Interviewer: A phenylalanine sits on a helix of our target, the protein-export protein SecB from a Rhodospirillaceae bacterium, at a site that also includes a glutamate-rich strand. We start from a 71-residue minibinder.

Target: MAADDNGSGIEADDTPPLIVKAQYIKDLSFEIPGAPEIFRRLNAEPEIEVEINVQPDDLGDGEFEVVLLVEVRATVDDETAFVAELKYAGLFELNSSIPEEYIGSILLVECPRILFPFARNIIASATSESGMPPLMLQPIDFNAIVQAQMLQGAGTA

Starting binder: GIEIEFELSDGSRITFYFDDDDDDDDIDFSDYNGMELRIIIKIRNRRITRMEVWLTFGGDILFYFKWEAAQ

Structure prediction before any mutation:
């Protein structure tokens, strides 16, 4: 414990602690279940529900897949306007110098922070090209920005 | 300990802290296989009106947070 190596990552030889090796869509769906009739009722602002699930997978040899599952449901007057579902993923390599107790936070917080802007753009593009009017797009441009701060050295007892 | 901060589109912030010492604290962040972070956001009038954050392991809830805007 007190013999923690000098692998705190401060003096690594310019090797980044996290490498994004690839990003890709594993699954994407977009549905307008009430079409065509719902288009006559798109005259009010939608309520949007977004669900984001982060699922890490250890591939071995310092490589991980992090899947960001994003589900968006838009409703107008309690009727579903559209449903979008996206599995967006990244293949990440973590430097072996990273202490194991920090790997989880990197995978659950830092990796999703990297992936989310791309996932949001994919869903916004699908919505825009679906025939939905611009009013349906504006709430999706709002986003919760997930940021992580690891308490290193100062807050760990 | 891990601190997670959400910065909302209106510039406001929601911060919470994960600690390894609660009733489900046999599970630490080095055991990331089986962990799932789930975030639910409801938006009305271009504003976030509800946020829920879940951290689970194997279906067990390690952490839960809910925020709701005043009407």

How do they meet?

Designer: The binder's third strand pairs with the target's strand through backbone hydrogen bonds, from I48 to V54. That phenylalanine, target F142, belongs to a neighboring hydrophobic surface with L108 and V146. Every structure and binding effect here is computed, and none of these binders has been made or tested.

Interviewer: Do the binder substitutions E36->D and N45->L weaken its hold?

Designer: Yes, the predicted hold falls sharply, so both are dropped. E36, on the pairing strand, lay against target Q55, and loop residue N45 grazed target E45. The variant has no reliable placement. Aspartate's shorter reach and poorer fit in strands may matter, but either change could be responsible.

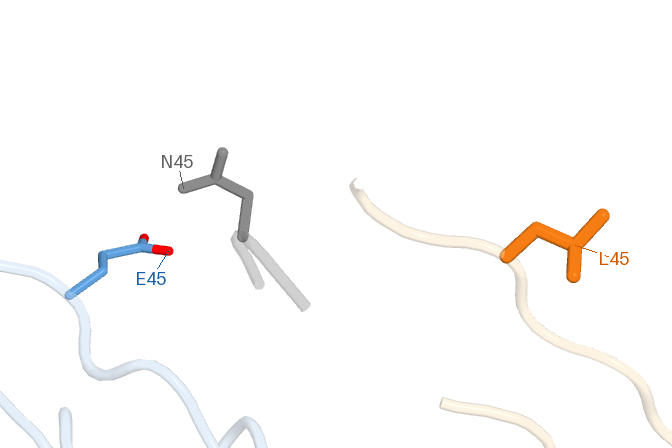
N45->L near target E45, with the variant laid onto the earlier pose; old side chains are gray, new ones orange and target residues blue. Dashes in these pictures mark polar contacts in a single prediction; only those that persist from model to model count as bonds in the text.

Interviewer: Label F6->R, D20->A, M35->L and V53->T together as gain, loss or neutral.

Designer: A predicted gain, making this the incumbent, our best design so far. At the start of the pairing strand, L35 keeps methionine's contact with target L108 and adds P56. T53, on the fourth strand, newly reaches target I145. Position 6, on the first strand, loses target V146, and loop position 20 stays out of contact.

The pose also shifts: binder I39 meets target F142 and I145, while binder I2 and I4 lose their contacts and F29 loses a backbone hydrogen bond. Better hydrophobic seating may explain the gain, though no single substitution can claim it.

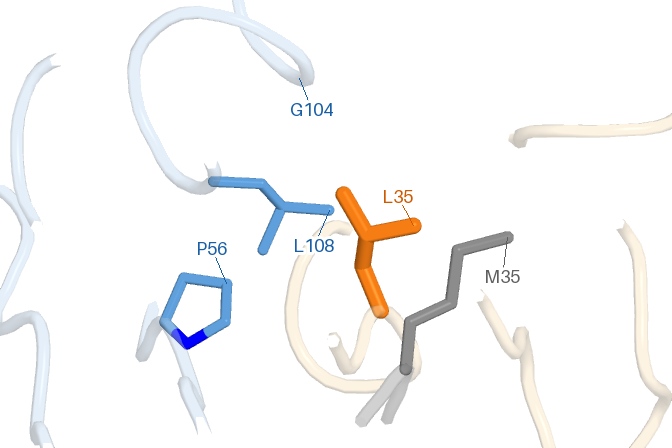
M35->L with target P56, G104 and L108.

Interviewer: Does a variant with G34->K, R38->K and F63->Y bind less well than the incumbent?

Designer: No, it is predicted to bind better, and all three stay. On the pairing strand, K38 preserves arginine's salt bridge to target E51 and also touches N53. Position 63, on the fifth strand, moves from target Q152 to Q149. Loop residue K34 has no lasting partner, though its positive charge may suit this acidic target.

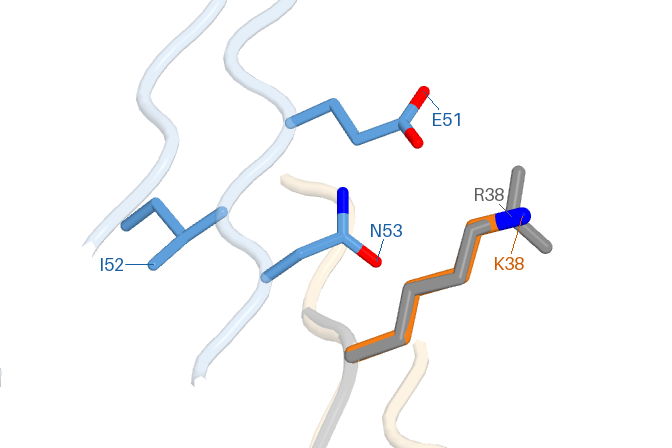
R38->K with target E51, I52 and N53.

Interviewer: Quick check on E36->T, I39->Q and R46->A: gain, loss or wash?

Designer: A large predicted loss, with no dependable pose. E36 had hydrogen-bonded to target Q55, loop residue R46 had a salt bridge to target E45, and I39 rested on target F142 and I145. Putting polar glutamine against that hydrophobic patch is a plausible cause, although this step doesn't isolate it.

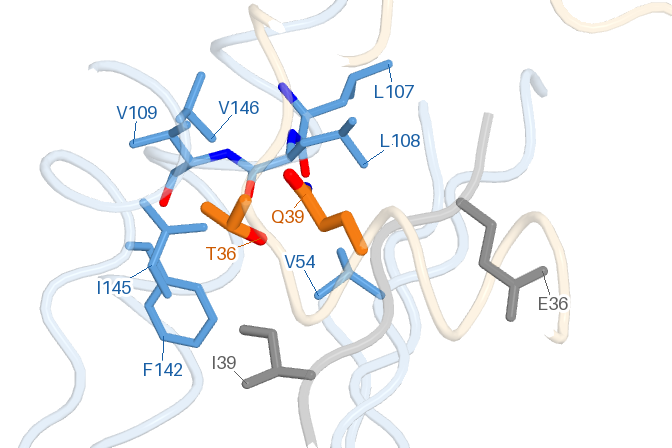
I39->Q and E36->T, laid onto the earlier pose, with target residues including V54, L108, F142 and I145.

Interviewer: Assess whether D19->M with D24->R damages binding.

Designer: It doesn't; predicted binding improves, and the pair joins the incumbent. Neither loop position 19 nor helix position 24 has a steady target contact before or after, and binder K38 even loses its salt bridge. The contacts don't explain this. Shedding negative charge near an acidic target might.

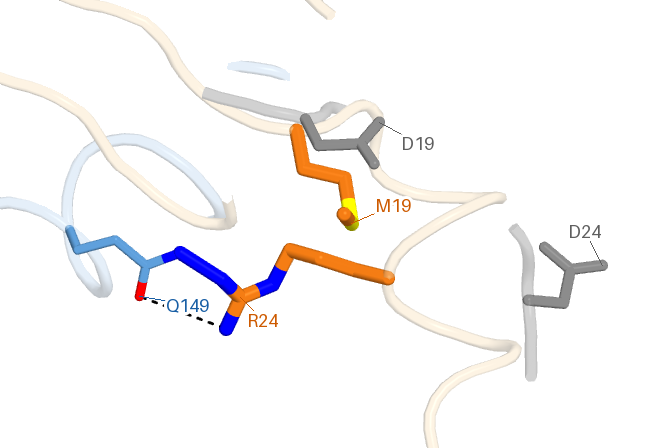
D24->R and D19->M with target Q149, the old binder laid onto the new pose.

Interviewer: Does R46->G gain or lose affinity?

Designer: Neither; predicted affinity is about the same, so R46 stays. Glycine trades the salt bridge with target E45 for a backbone hydrogen bond to the same residue, suggesting that this loop can do without the charge pair.

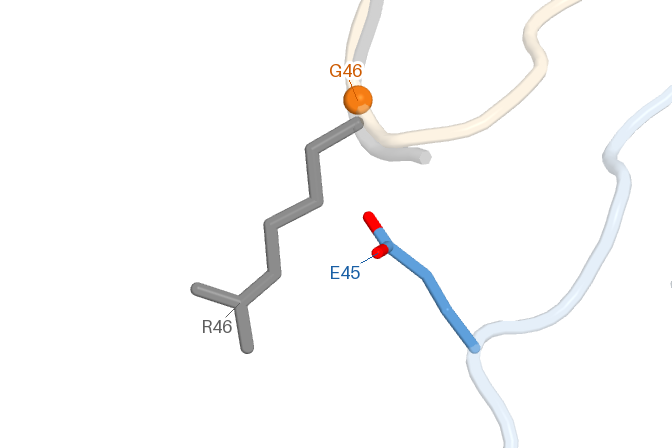
R46->G with target E45.

Interviewer: Do R24->H, I41->M, R44->N and R46->Y loosen the hold?

Designer: Yes, greatly, in the prediction. On the pairing strand, M41 keeps its backbone bond to target V50 and adds side-chain contact with V50 and I140. But N44 loses arginine's salt bridge to target E47, Y46 loses the one to E45, and H24 has no steady partner. The pose shifts, and binder K42 leaves target E49. Removing so much positive charge may outweigh the added packing.

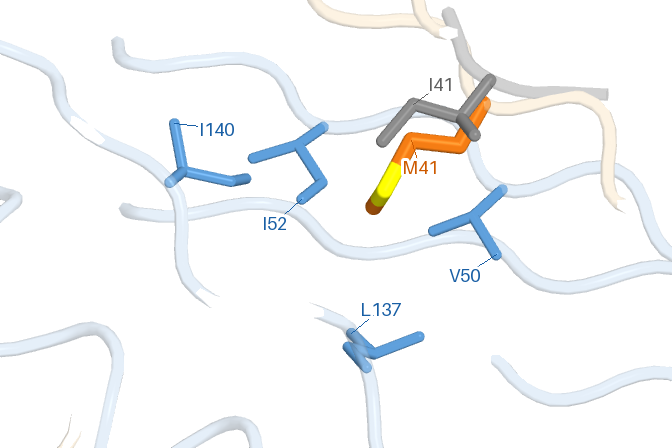
I41->M with target V50, I52, L137 and I140.

Interviewer: How would you label N33->D with L55->I?

Designer: Neutral by prediction, so neither is kept. Loop residue D33 retains asparagine's hydrogen bond to the backbone of target D58, but brings a like charge near D57. On the fourth strand, I55 still only brushes target L108, and now Q149 too. Binder K38 regains its salt bridge, perhaps offsetting some repulsion.

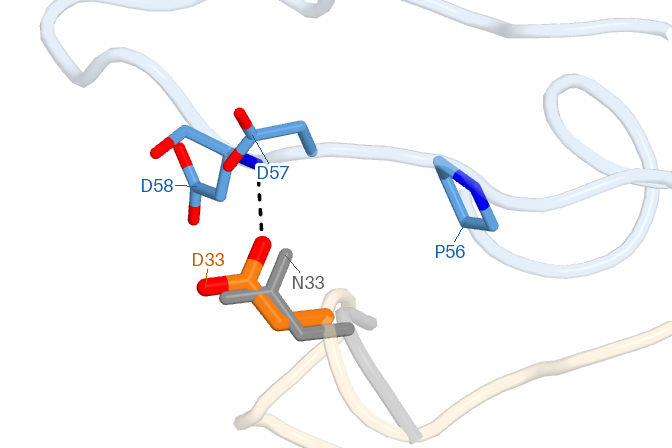
N33->D with target P56, D57 and D58.

Interviewer: Does the variant with Y32->D and R44->K bind less well?

Designer: Yes, it is expected to bind far less well. K44 preserves the salt bridge to target E47, so suspicion falls on loop position 32. Tyrosine nestled against target F64, I103 and L107. Aspartate gives up those contacts and puts a negative charge beside target D58.

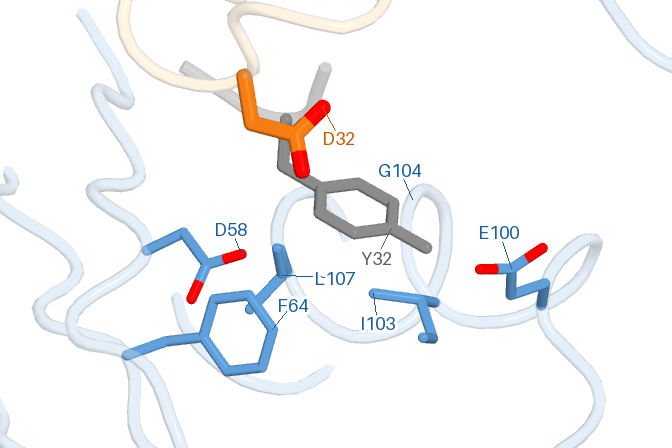
Y32->D with target D58, F64, I103 and L107 among the surrounding residues.

Interviewer: And F65->R: gain, loss or wash?

Designer: A computed gain, and it becomes the incumbent. Neither side chain at this fifth-strand position holds a steady target contact, though the salt bridge from binder K38 to target E51 returns. The benefit seems indirect, possibly from overall charge or from replacing a hydrophobic ring with a more soluble group.

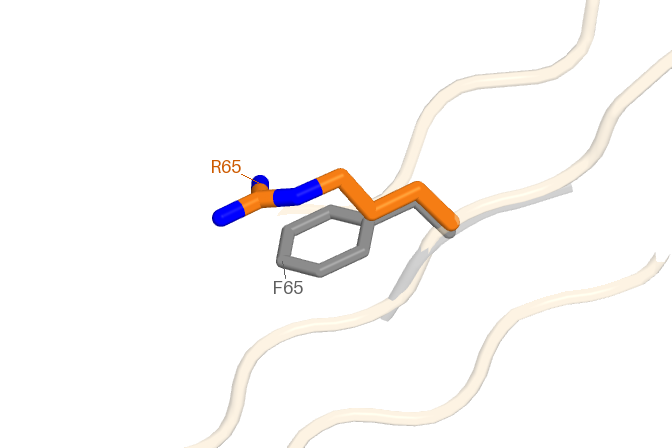
F65->R, with no target residue close enough to be drawn.

Interviewer: Does L37->Y harm binding?

Designer: It does; predicted binding suffers, and leucine stays. This pairing-strand residue makes a backbone bond to target V54 and sits among V54, L108, F142 and V146. Tyrosine keeps all that and adds I145, so lost contacts aren't the explanation. Its bulk or its hydroxyl may fit this hydrophobic pocket poorly.

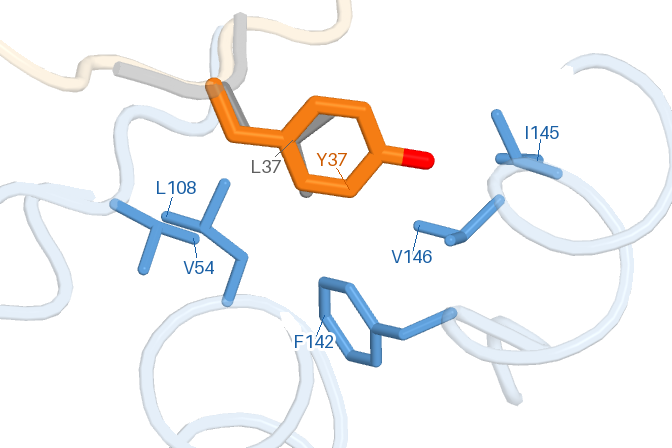
L37->Y with target V54, L108, F142, I145 and V146.

Interviewer: Explain whether I43->F gains or loses affinity.

Designer: It loses predicted affinity. Near the far end of the pairing strand, phenylalanine keeps isoleucine's backbone bond and side-chain contact with target I48 and adds V50. Elsewhere, binder L55 reaches target M150, but L37 loses target F142 and K42 loses target E49. The larger ring may disturb how the strand sits.

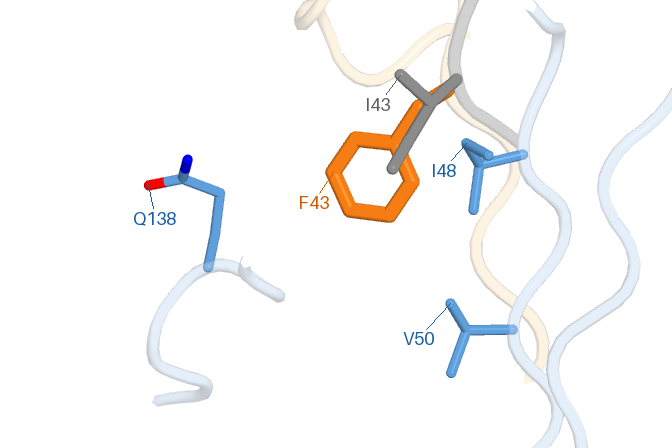
I43->F with target I48, V50 and Q138.

Interviewer: Does Y32->F reduce the hold?

Designer: No, the modelled hold is essentially unchanged, and the incumbent keeps tyrosine. Phenylalanine covers the same target F64, I103 and L107, plus G104. Considering the aspartate variant too, I infer that the ring matters here and the hydroxyl is optional.

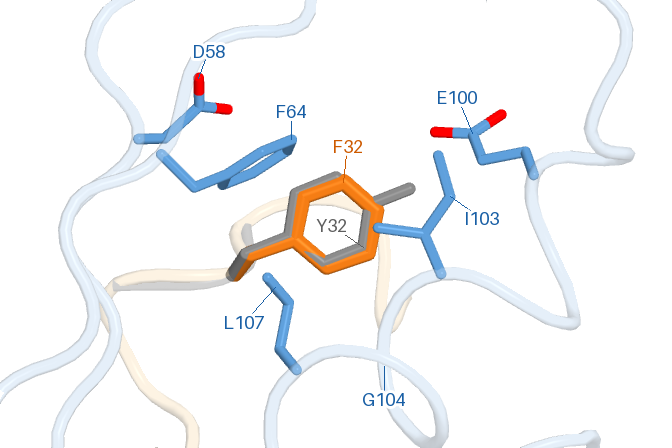
Y32->F with target F64, I103, G104 and L107 among the surrounding residues.

Interviewer: Classify L37->I with I43->W.

Designer: A predicted loss. Both keep their backbone bonds, but I37 exchanges target F142 and V146 for I145, and binder I39 also loses F142. W43 reaches beyond target I48 to L135 and L137, without rescuing the design. Either substitution could be costly: one reshapes the central packing, and the other again puts a large ring at 43.

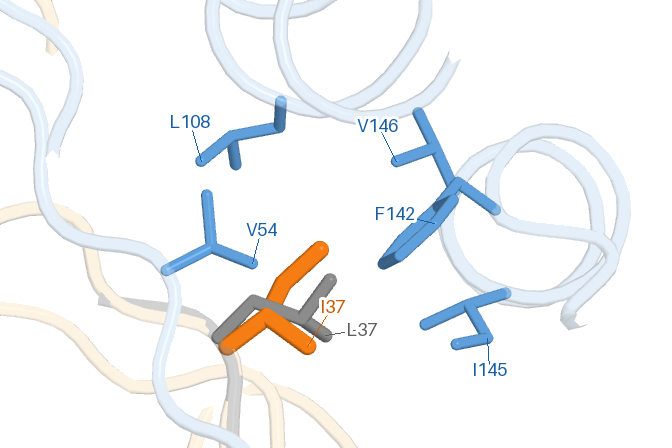
L37->I with target V54, L108, F142, I145 and V146.

Interviewer: With F29->Y, N33->D, L62->D and Y63->F, does it bind less well than the incumbent?

Designer: Yes, far less well by prediction, and no trustworthy pose emerges. Loop residue F29 and fifth-strand L62 had both skimmed target M150 and L151, N33 had bonded to the backbone of target D58, and Y63 had touched target Q147. Since D33 was tolerated earlier, the new charge at hydrophobic position 62 is a likelier suspect, but that is unproven.

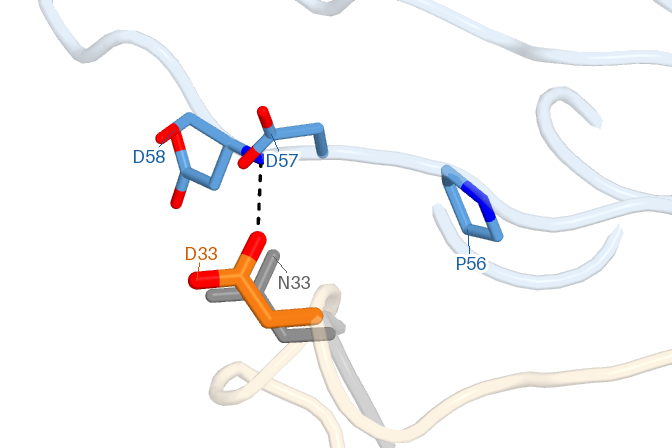
N33->D with target P56, D57 and D58.

Interviewer: Quick check on M19->P, R24->D, Y63->F and W67->F?

Designer: A loss in the prediction. R24, which in the incumbent now lies against target M150, loses that contact as aspartate. F63 moves from target Q147 to A148. Position 19 and fifth-strand position 67 remain without steady partners. Restoring negative charge at 24 could hurt, as could proline's constraint on the loop.

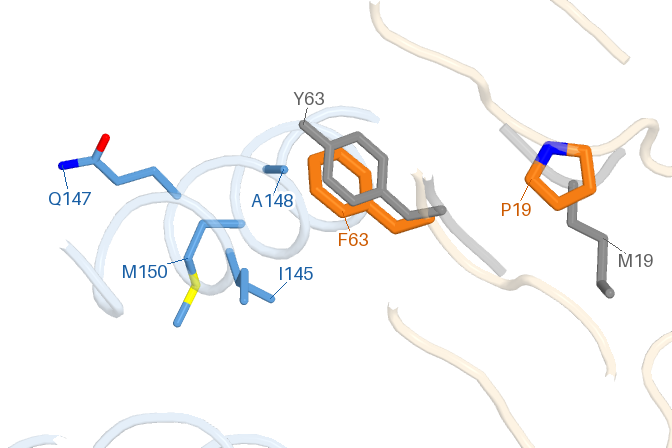
Y63->F and M19->P with target I145, Q147, A148 and M150.

Interviewer: Assess whether R46->Q damages binding.

Designer: It doesn't; predicted binding is stable, and the incumbent stands. Arginine by now only grazes target E45, whereas glutamine hydrogen-bonds to it, and binder F29 picks up target G153. As with glycine, rearranging this peripheral contact seems to matter little.

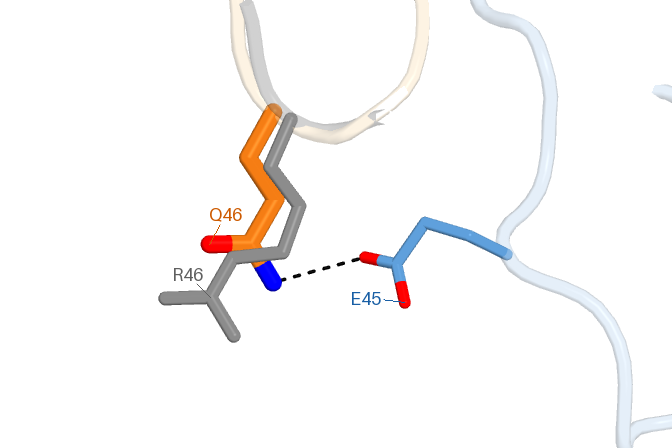
R46->Q with target E45.

Interviewer: Does Y63->Q gain or lose affinity?

Designer: Neither; computed affinity is conserved, so tyrosine stays. Glutamine keeps contact with target Q147 and hydrogen-bonds to the backbone of I145 and Q147. Binder F18 and R24 add contacts nearby. The new bonds may merely compensate for the lost ring and for the water they displace.

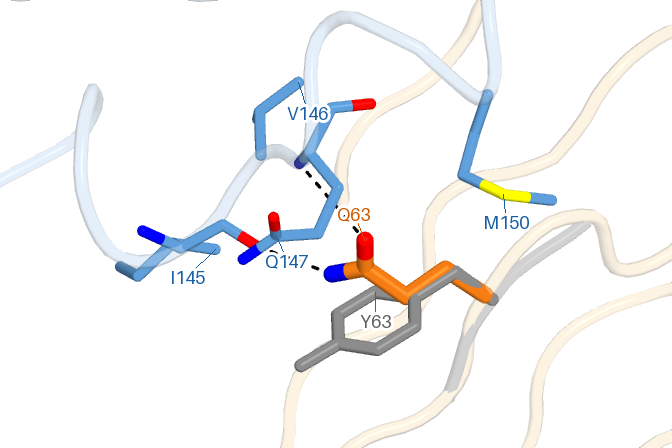
Y63->Q with target I145, V146, Q147 and M150.

Interviewer: Which design comes out best?

Designer: The incumbent established by F65->R, which is predicted to bind far better than the start, with a confidently modelled interface. It carries F6->R, D19->M, D20->A, D24->R, G34->K, M35->L, R38->K, V53->T, F63->Y and F65->R.

Final binder: GIEIERELSDGSRITFYFMADDDRDDIDFSDYNKLELKIIIKIRNRRITRMETWLTFGGDILYYRKWEAAQ

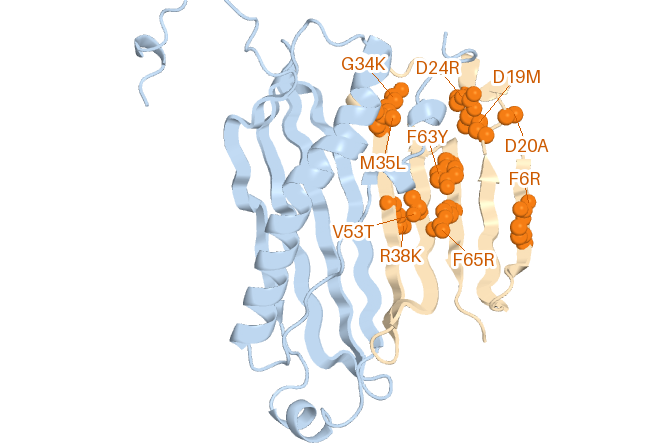
The whole final complex, with the target pale blue, the binder pale orange and side chains that differ from the start as orange spheres.

Interviewer: What does this target want from a binder?

Designer: The predictions favor a strand whose positions 37, 39, 41 and 43 pair with the backbone of target V54, I52, V50 and I48. Its hydrophobic side chains should be aliphatic and moderately sized, with L35 by target P56 and L108, L37 and I39 against target F142, and I43 on target I48. Position 32 wants an aromatic ring against target F64, I103 and L107.

They also favor positive side chains at 38 and 44, facing target E51 and E47, and apparently a less acidic binder overall. Positions 46 and 63 allow some variety. Avoid large rings at 37 and 43, where extra contacts come with weaker predicted binding. Be wary, too, of polar replacements at 39, negative charge at 32 or 62, and changes to E36, although that evidence comes only from combined substitutions.